User: An exposed phenylalanine sits among leucines and charged residues on the helices of FliT, a flagellar protein from Desulfitobacterium. I have a nanobody designed against that surface.

Target: MTEKTPESLWQDYLFLTKEMLKFLDKKDMELFHDLMSQRERMQTLIEETPDQGFRSSPEGRKLLTEIQGEDQILMSHFQATHSKAKHHHQVAEAYSGGNQRPVNHRNWVR

Starting nanobody: QVQLVESGGGSVQAGGSLRLSCAASGNIDGIKTIGWFRQGPGKEREGVASISTRLDRTYYTDSVKGRFTISQDNAKNTIYLQMNSLKPEDTAMYFCAGRELYLLGAMSPSRYAYWGRGTQVTVSS

In silico complex, binder last:
Amino acid sequence: MTEKTPESLWQDYLFLTKEMLKFLDKKDMELFHDLMSQRERMQTLIEETPDQGFRSSPEGRKLLTEIQGEDQILMSHFQATHSKAKHHHQVAEAYSGGNQRPVNHRNWVR
Amino acid sequence: QVQLVESGGGSVQAGGSLRLSCAASGNIDGIKTIGWFRQGPGKEREGVASISTRLDRTYYTDSVKGRFTISQDNAKNTIYLQMNSLKPEDTAMYFCAGRELYLLGAMSPSRYAYWGRGTQVTVSS
């Protein structure tokens, strides 16, 4: 079976994060919310998948740093159109040494 | 129920072109990505190209980049695969498939939920 590797799941997460930012900036909120819902499903899959040392590897840290950067931009742009309550979450767990989860954005305007 | 029906397959000499069509019908609102897969003789089914029209995104495997083009009509219920500069190694049964996620790359058959019956493409030397 084609595997759900940690790397492939985090790459999918990054792809969805970038698309969320693109359509937030285009003000296509229906598509933005669809993308966010799928990213939440990806977060669940990541939590259910053994990491196998990926997050602490050079490749993993590079990917997660990119995800954090994109997510910070996303939060900044979202905050510019909404109240400030939503900017607290990010992939802090992944960046602090391997056991933290990706930031959950469930409190975005859904 | 979702139905995907492929057409446009056939035989062509190397260097030729074919255009495959995938007609989608039924409750297709949940399908976010449609892809073409192929299975050659004695080989595993592999991804070829995929499209997510809402994202304006397409994906191609390296073996077909520059030769194949995936597109969608205005009604968004027909997906085309234009295949140019065909080679004998492109000989395969071609399948249309759909999934409920916007994800395009790393095309694994197991990630696609809806499948057509396939259309045969044969490229002779």
């Amino acid at each position: 079976m084609t595997e759900k590797t940690p790397e492939s799941l985090w790459q999918d997460y990054l792809f969805l994060t970038k698309e969320m930012l693109k359509f937030l900036d285009k003000k296509d909120m229906e598509l933005f919310h669809d993308l966010m819902s799928q990213r939440e499903r990806m977060q669940t899959l990541i939590e259910e998948t053994p990491d196998q040392g990926f997050r602490s590897s050079p490749e993993g840290r590079k990917l997660l740093t990119e995800i954090q950067g994109e997510d910070q931009i996303l939060m900044s742009h979202f905050q510019a159109t909404h109240s400030k309550a939503k900017h607290h979450h990010q992939v802090a767990e992944a960046y602090s040494g391997g056991n933290q989860r990706p930031v959950n954005h469930r409190n975005w305007v859904r | 129920q979702v139905q995907l029906v492929e057409s446009g397959g056939g035989s062509v000499q190397a260097g030729g072109s074919l255009r495959l069509s995938c007609a989608a019908s039924g409750n297709i609102d949940g399908i976010k990505t449609i892809g073409w897969f192929r299975q050659g003789p004695g080989k595993e089914r592999e991804g070829v190209a995929s499209i997510s029209t809402r994202l304006d995104r397409t994906y191609y495997t390296d073996s077909v980049k520059g030769r194949f083009t995936i597109s969608q009509d205005n009604a968004k219920n027909t997906i085309y695969l234009q295949m140019n500069s065909l080679k004998p190694e492109d000989t395969a049964m071609y399948f249309c498939a759909g999934r409920e996620l916007y994800l395009l790359g790393a095309m694994s058959p197991s990630r696609y939920a809806y499948w057509g019956r396939g259309t045969q493409v044969t490229v002779s030397s």

How do they meet?

Model: All structures here, and all verdicts on whether binding rises, falls or holds, are computed rather than measured. Numbering runs sequentially along each chain, with no antibody scheme.

That phenylalanine is target F15, flanked by the binder's L55 in CDR2 and L103 in CDR3. Binder Y102 lies against target L31, D34, L35 and Q38, while binder K32, R54, R57 and R111 form salt bridges with target D34, D28, E19 and D12, respectively. Each round mutates the current lead, initially this nanobody, and is compared with it.

User: S108->Y: good idea or bad idea for binding?

Model: Bad idea; predicted binding drops sharply, and no reliable pose emerges. S108, in CDR3, only grazes target T2, so its contacts don't explain the loss.

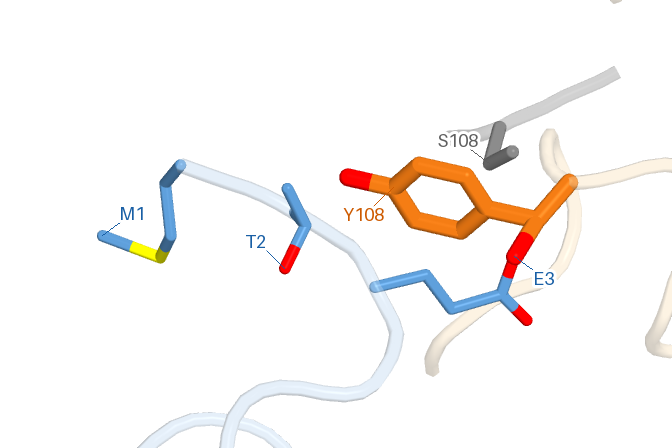
S108->Y near target M1, T2 and E3, with the old side chain gray, the new one orange and target residues blue. Only one of the repeated predictions is pictured each time, with dashes for its possible hydrogen bonds; the description keeps to bonds found in a majority of the models.

User: Is the effect of L55->A on affinity positive, negative, or null?

Model: Strongly negative in the prediction, with no dependable pose. L55 nestles against target F15, E19, F23, L31 and L35. Alanine's lone methyl probably cannot fill that largely hydrophobic patch.

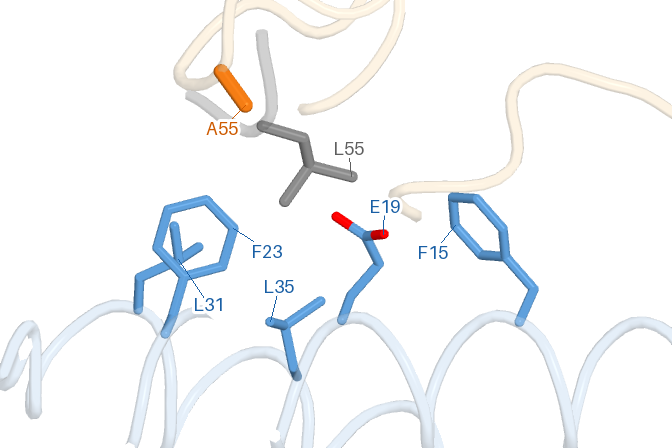
L55->A laid onto the earlier pose, with target F15, E19, F23, L31 and L35.

User: Explain whether G105->F gains or loses affinity.

Model: It gains predicted affinity and becomes the current lead. Glycine makes no lasting contact from this CDR3 position, whereas phenylalanine rests on target F15. Binder L104 also reaches F15, and binder L103 reaches target M42. The extra buried nonpolar surface seems to outweigh losing binder R111's salt bridge to target D12.

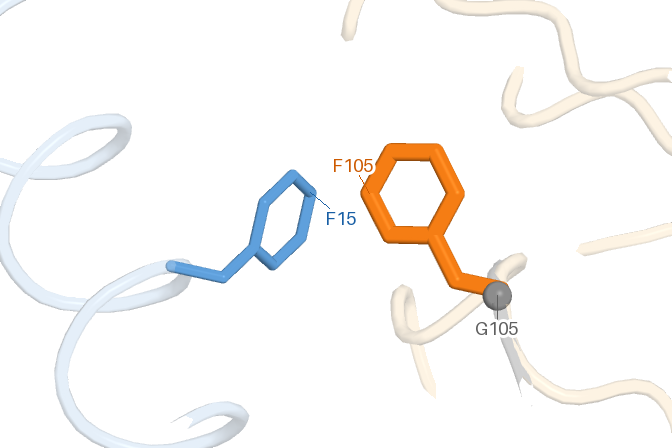
G105->F beside target F15.

User: Is L55->Y worth pursuing?

Model: No, it is predicted to bind far worse, and its placement is uncertain. Leucine fits among target F15, F23, L31 and L35, where a long, rigid ring with a polar tip may not. Both shrinking and enlarging this residue cost binding.

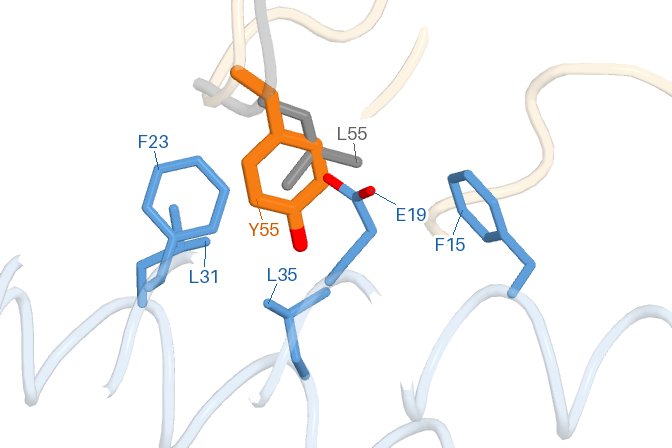
L55->Y overlaid on the earlier pose, with target F15, E19, F23, L31 and L35.

User: Describe the change in affinity from Y102->D with L103->I.

Model: Predicted affinity falls, and the pose is different. Binder D102 gains a salt bridge to target R41, but gives up tyrosine's packing on target L31, D34, L35 and Q38 and its hydrogen bond to D34. Binder I103 keeps leucine's partners and adds target Q38. The missing ring is a plausible cause, though the two mutations can't be separated.

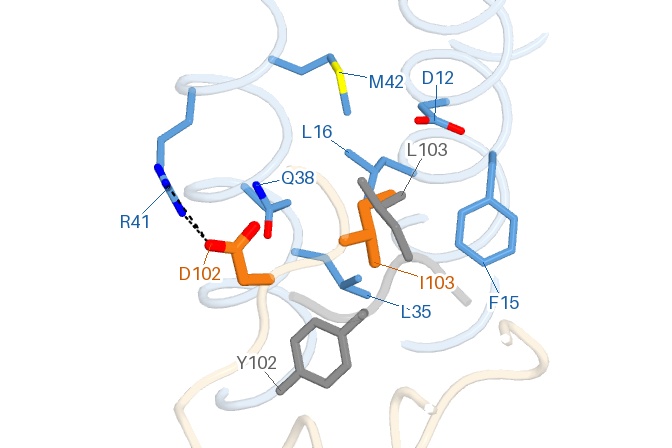
Y102->D and L103->I with target D12, F15, L16, L35, Q38, R41 and M42.

User: R57->Y plus E100->Y: good idea or bad?

Model: Bad; modelled binding plunges, with no trustworthy pose. R57, in CDR2, pairs with target E19, though it sits near the like-charged target K22. E100, in CDR3, makes a backbone hydrogen bond with target Q38. Tyrosine cannot replace the salt bridge, but either mutation could be responsible.

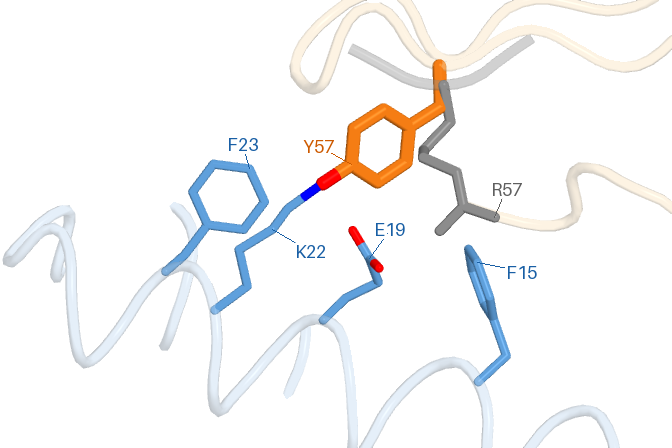
R57->Y placed on the earlier pose, with target F15, E19, K22 and F23.

User: Is L103->F positive, negative, or null?

Model: Negative, by a wide predicted margin, and the pose is unresolved. L103 tucks against target D12, F15, L16 and M42. Phenylalanine is hydrophobic too, so the trouble may be a flat, bulky ring in a space suited to leucine.

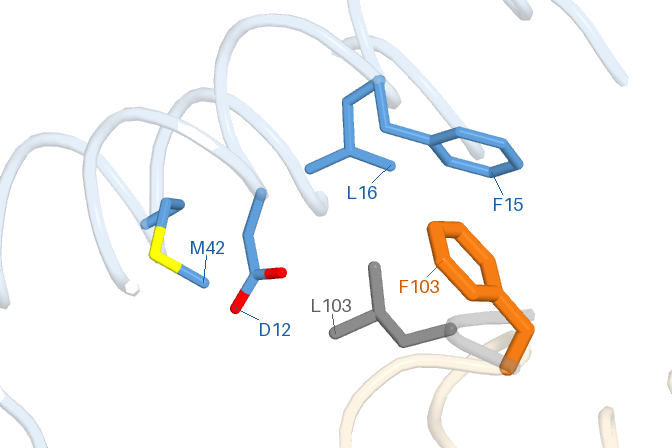
L103->F among target D12, F15, L16 and M42.

User: Does S108->K gain or lose affinity?

Model: Neither; predicted affinity is about the same, so the current lead stays. In that design, S108 touches and hydrogen-bonds to target E3. Lysine finds no regular partner, and binder R111 is no longer close to the like-charged target K4. Serine's contact looks dispensable, which leaves the tyrosine result unexplained.

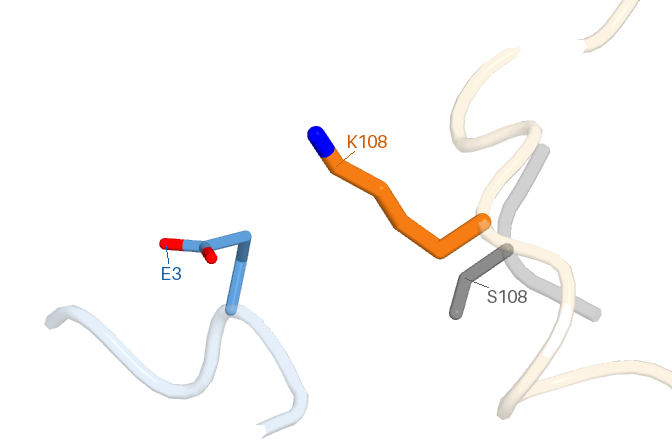
S108->K near target E3.

User: Is L55->D with L103->M worth pursuing?

Model: No, the pair is expected to bind much more weakly, with no convincing pose. Aspartate brings charge to the hydrophobic patch around target F23, L31 and L35, while methionine replaces a branched side chain against target L16 and M42. I suspect the aspartate, but neither is tested alone.

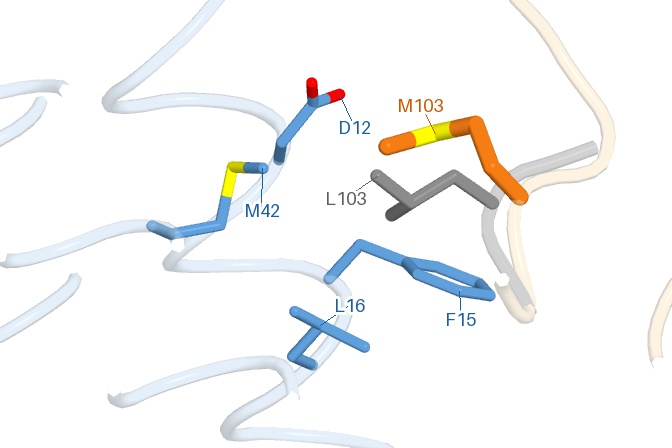
L103->M superimposed on the earlier pose, with target D12, F15, L16 and M42.

User: What does L55->E do to affinity?

Model: Predicted affinity falls steeply, and no pose is credible. Burying a carboxylate where leucine meets target F15, F23, L31 and L35 would strip away its water with little in return. The site appears to need both leucine's shape and its nonpolar character.

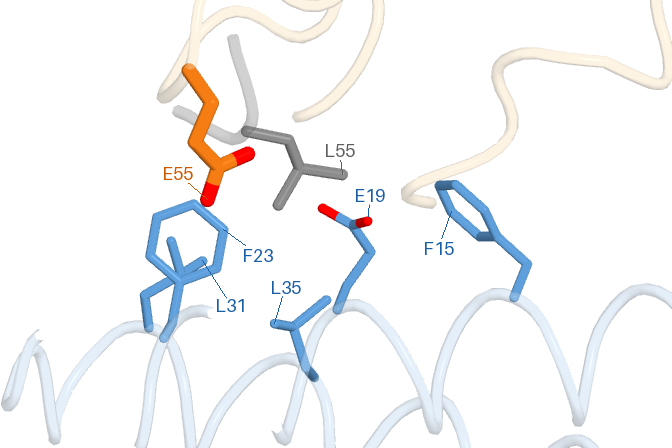
L55->E laid onto the earlier pose, with target F15, E19, F23, L31 and L35.

User: L55->Y together with R111->L: good idea or bad?

Model: Bad; computed binding is far weaker and the placement unreliable. R111, in CDR3, lies against target E3 and the like-charged K4. Leucine removes that charge, but L55->Y alone already causes a large loss, so this round says little about position 111.

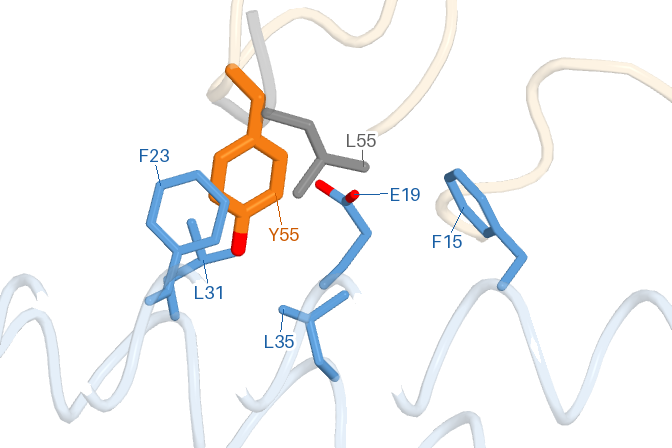
L55->Y set on the earlier pose, with target F15, E19, F23, L31 and L35.

User: Is L103->D positive, negative, or null?

Model: Heavily negative, by prediction. Leucine's packing on target D12, F15, L16 and M42 disappears, and aspartate's charge ends up beside that of D12. The pose shifts, breaking binder R54's salt bridge to target D28 and binder E100's backbone bond to target Q38. Repulsion probably compounds the loss of a close nonpolar fit.

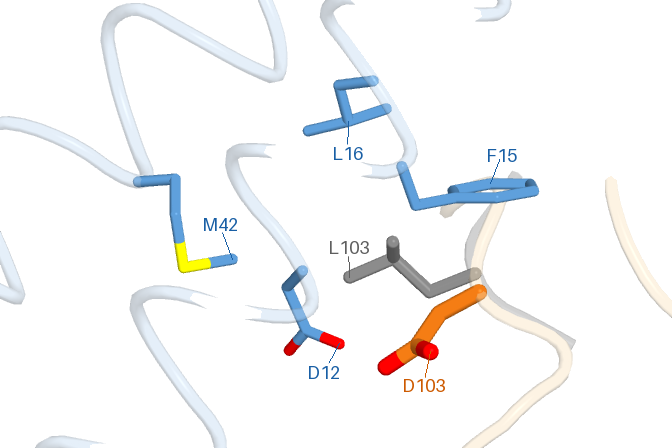
L103->D with target D12, F15, L16 and M42.

User: Explain whether S52->L with A106->S gains or loses affinity.

Model: It gains predicted affinity, and both mutations enter the current lead. In CDR2, L52 reaches target F15, where serine had no stable contact. In CDR3, alanine merely brushes target E3, whereas S106 hydrogen-bonds to it and makes a backbone bond with target D12.

The pose shifts too. Binder R57 meets target F15, binder Y102 meets target L16, and binder L104 adds a backbone bond with target D12. Binder R54 loses target D28, and binder L55 loses target K22 and L35. Enclosing F15 and bonding to D12 may both help, so neither mutation gets sole credit.

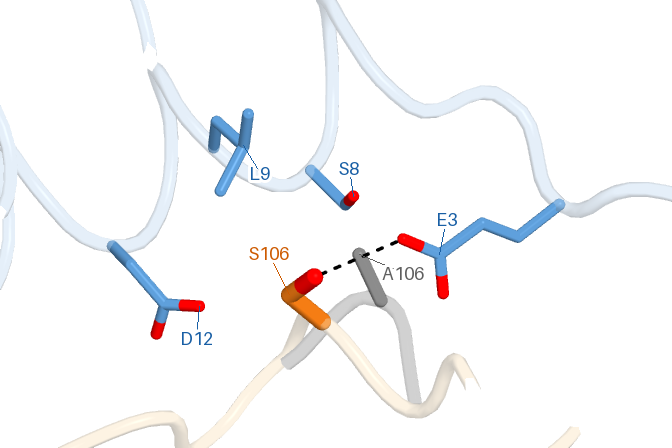
A106->S with target E3, S8, L9 and D12, the old binder laid onto the new pose.

User: Is S106->F worth pursuing?

Model: No, modelled binding is far worse, with no settled pose. Serine is small and hydrogen-bonds in a polar spot by target E3 and D12. Phenylalanine has no hydroxyl and probably crowds the loop away from the target.

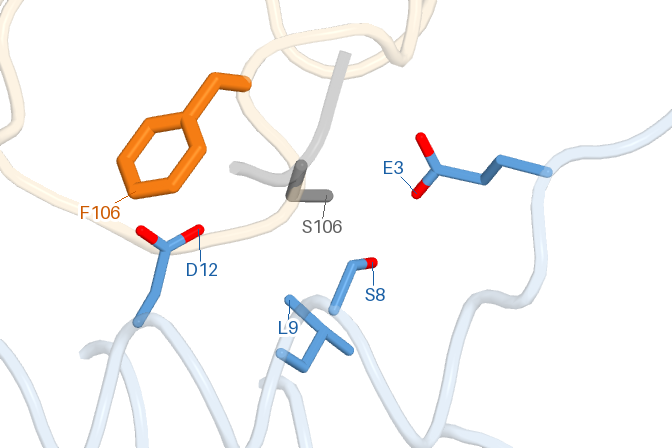
S106->F overlaid on the earlier pose, with target E3, S8, L9 and D12.

User: Describe the change from R111->L by itself.

Model: Predicted affinity rises, making this the current lead. Arginine now leans on target L9 without a salt bridge, while leucine packs against target L45. Binder S106 trades target E3 for hydrogen bonds to target S8 and the backbone of S8 and L9. Binder M107 also lets go of E3, and binder L103 of target M42. A nonpolar side chain likely suits this leucine-lined edge better than an unpaired charge.

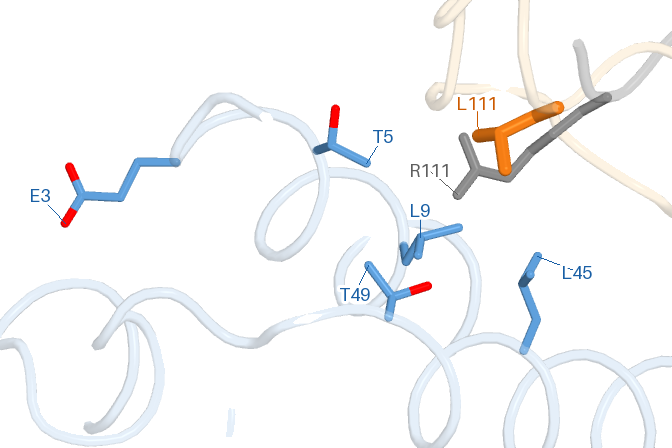
R111->L with target E3, T5, L9, L45 and T49.

User: L101->V and Y102->V: good idea or bad?

Model: Bad; predicted binding drops. At binder position 101, valine keeps target R41 but loses M42. At 102, it keeps target L16 and Q38 and gains F15, but loses L35 and the hydrogen bond to D34. Shorter side chains seem to span these helices less well, though the blame can't be divided.

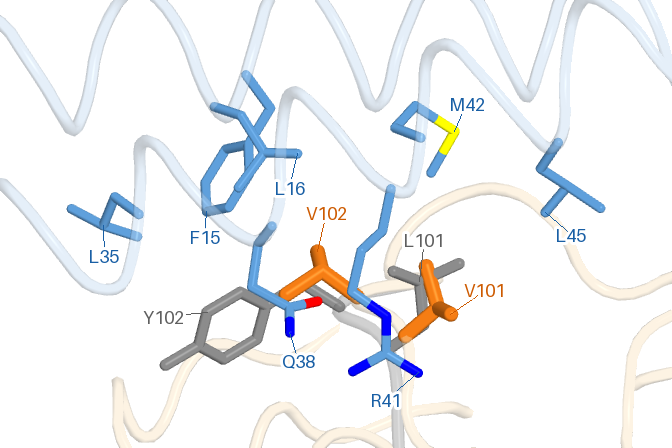
L101->V and Y102->V with target F15, L16, L35, Q38, R41, M42 and L45.

User: Is R57->M with S106->G positive, negative, or null?

Model: Sharply negative in the model, which offers no firm pose. Methionine might preserve arginine's packing on target F15, but not its salt bridge to target E19. Glycine removes the hydroxyl from a residue bonded to target S8, L9 and D12. Either loss could matter.

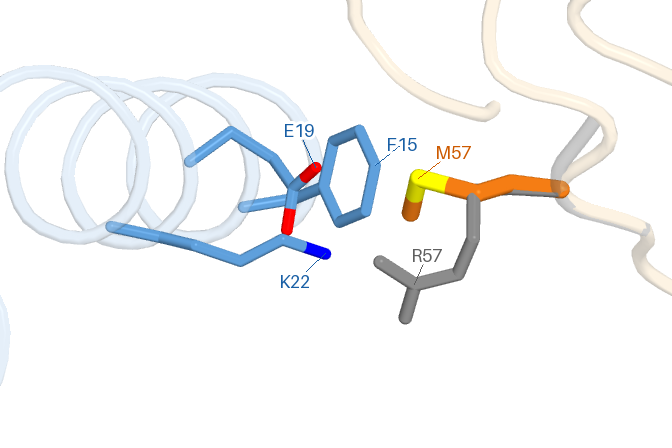
R57->M placed on the earlier pose, with target F15, E19 and K22.

User: Does L111->F gain or lose affinity?

Model: Neither; predicted affinity is roughly conserved, and leucine stays. The ring keeps target L45 and adds T5 and L9, while binder L103 regains target M42. The extra contact brings no clear benefit, suggesting that leucine already supplies what this edge rewards.

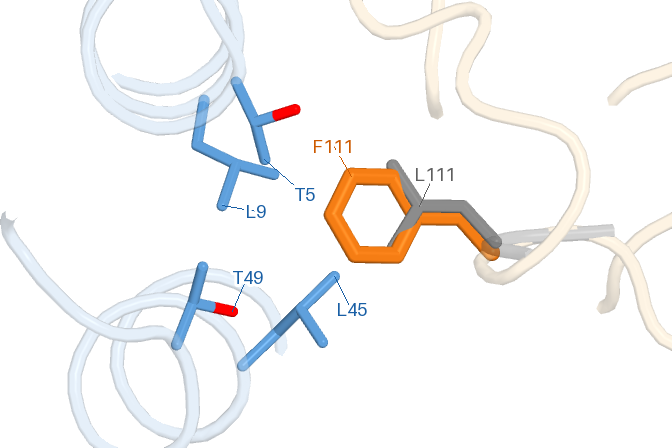
L111->F with target T5, L9, L45 and T49.

User: Is R54->G with S106->I worth pursuing?

Model: No, it is predicted to bind far worse, with no reliable pose. R54, in CDR2, forms salt bridges with target E30 and D34 and rests on L31, none of which glycine's missing side chain can do. Isoleucine puts nonpolar bulk where serine bonds to target S8, L9 and D12. Their separate effects are unknown.

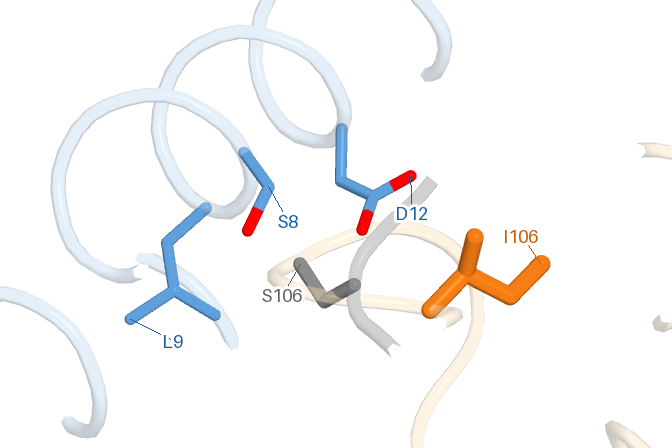
S106->I laid onto the earlier pose, with target S8, L9 and D12.

User: Which design comes out best overall?

Model: The one carrying S52->L, G105->F, A106->S and R111->L. Its predicted binding is far better than the starting nanobody's, and its interface is modelled with confidence.

Final nanobody: QVQLVESGGGSVQAGGSLRLSCAASGNIDGIKTIGWFRQGPGKEREGVASILTRLDRTYYTDSVKGRFTISQDNAKNTIYLQMNSLKPEDTAMYFCAGRELYLLFSMSPSLYAYWGRGTQVTVSS

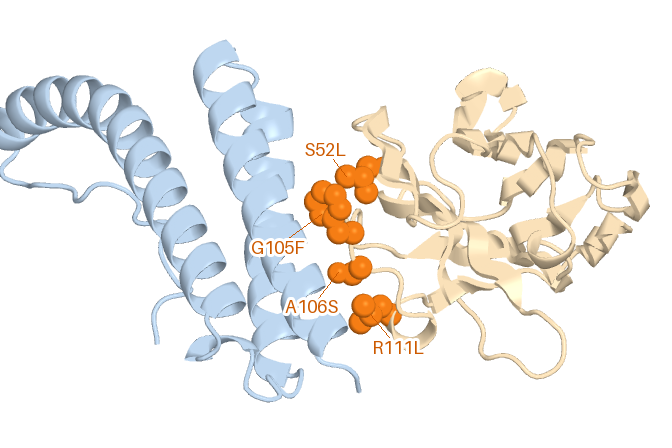
The whole final complex, with the target pale blue, the binder pale orange and side chains that differ from the start as orange spheres.

User: So what does this target want from a binder?

Model: The predictions favor surrounding target F15 with nonpolar surface, supplied by binder L52, L55, L104 and F105. Position 55 is especially strict: smaller, aromatic and acidic replacements all fare much worse. Leucine is also preferred to phenylalanine or aspartate at 103, although it has no steady contact in the final model. Near target L45, binder position 111 does well with leucine or phenylalanine.

Around that core, they favor a small hydrogen-bonding serine at 106, facing target S8, L9 and D12. On evidence from paired mutations only, they also favor keeping binder L101 against target M42, Y102 reaching target L35, Q38 and D34, and R54 and R57 pairing with target E30, D34 and E19.

The changes to avoid, by these predictions, are charge in the hydrophobic patches, an acid beside target D12, and aromatic rings at binder positions 55, 103, 106 and 108.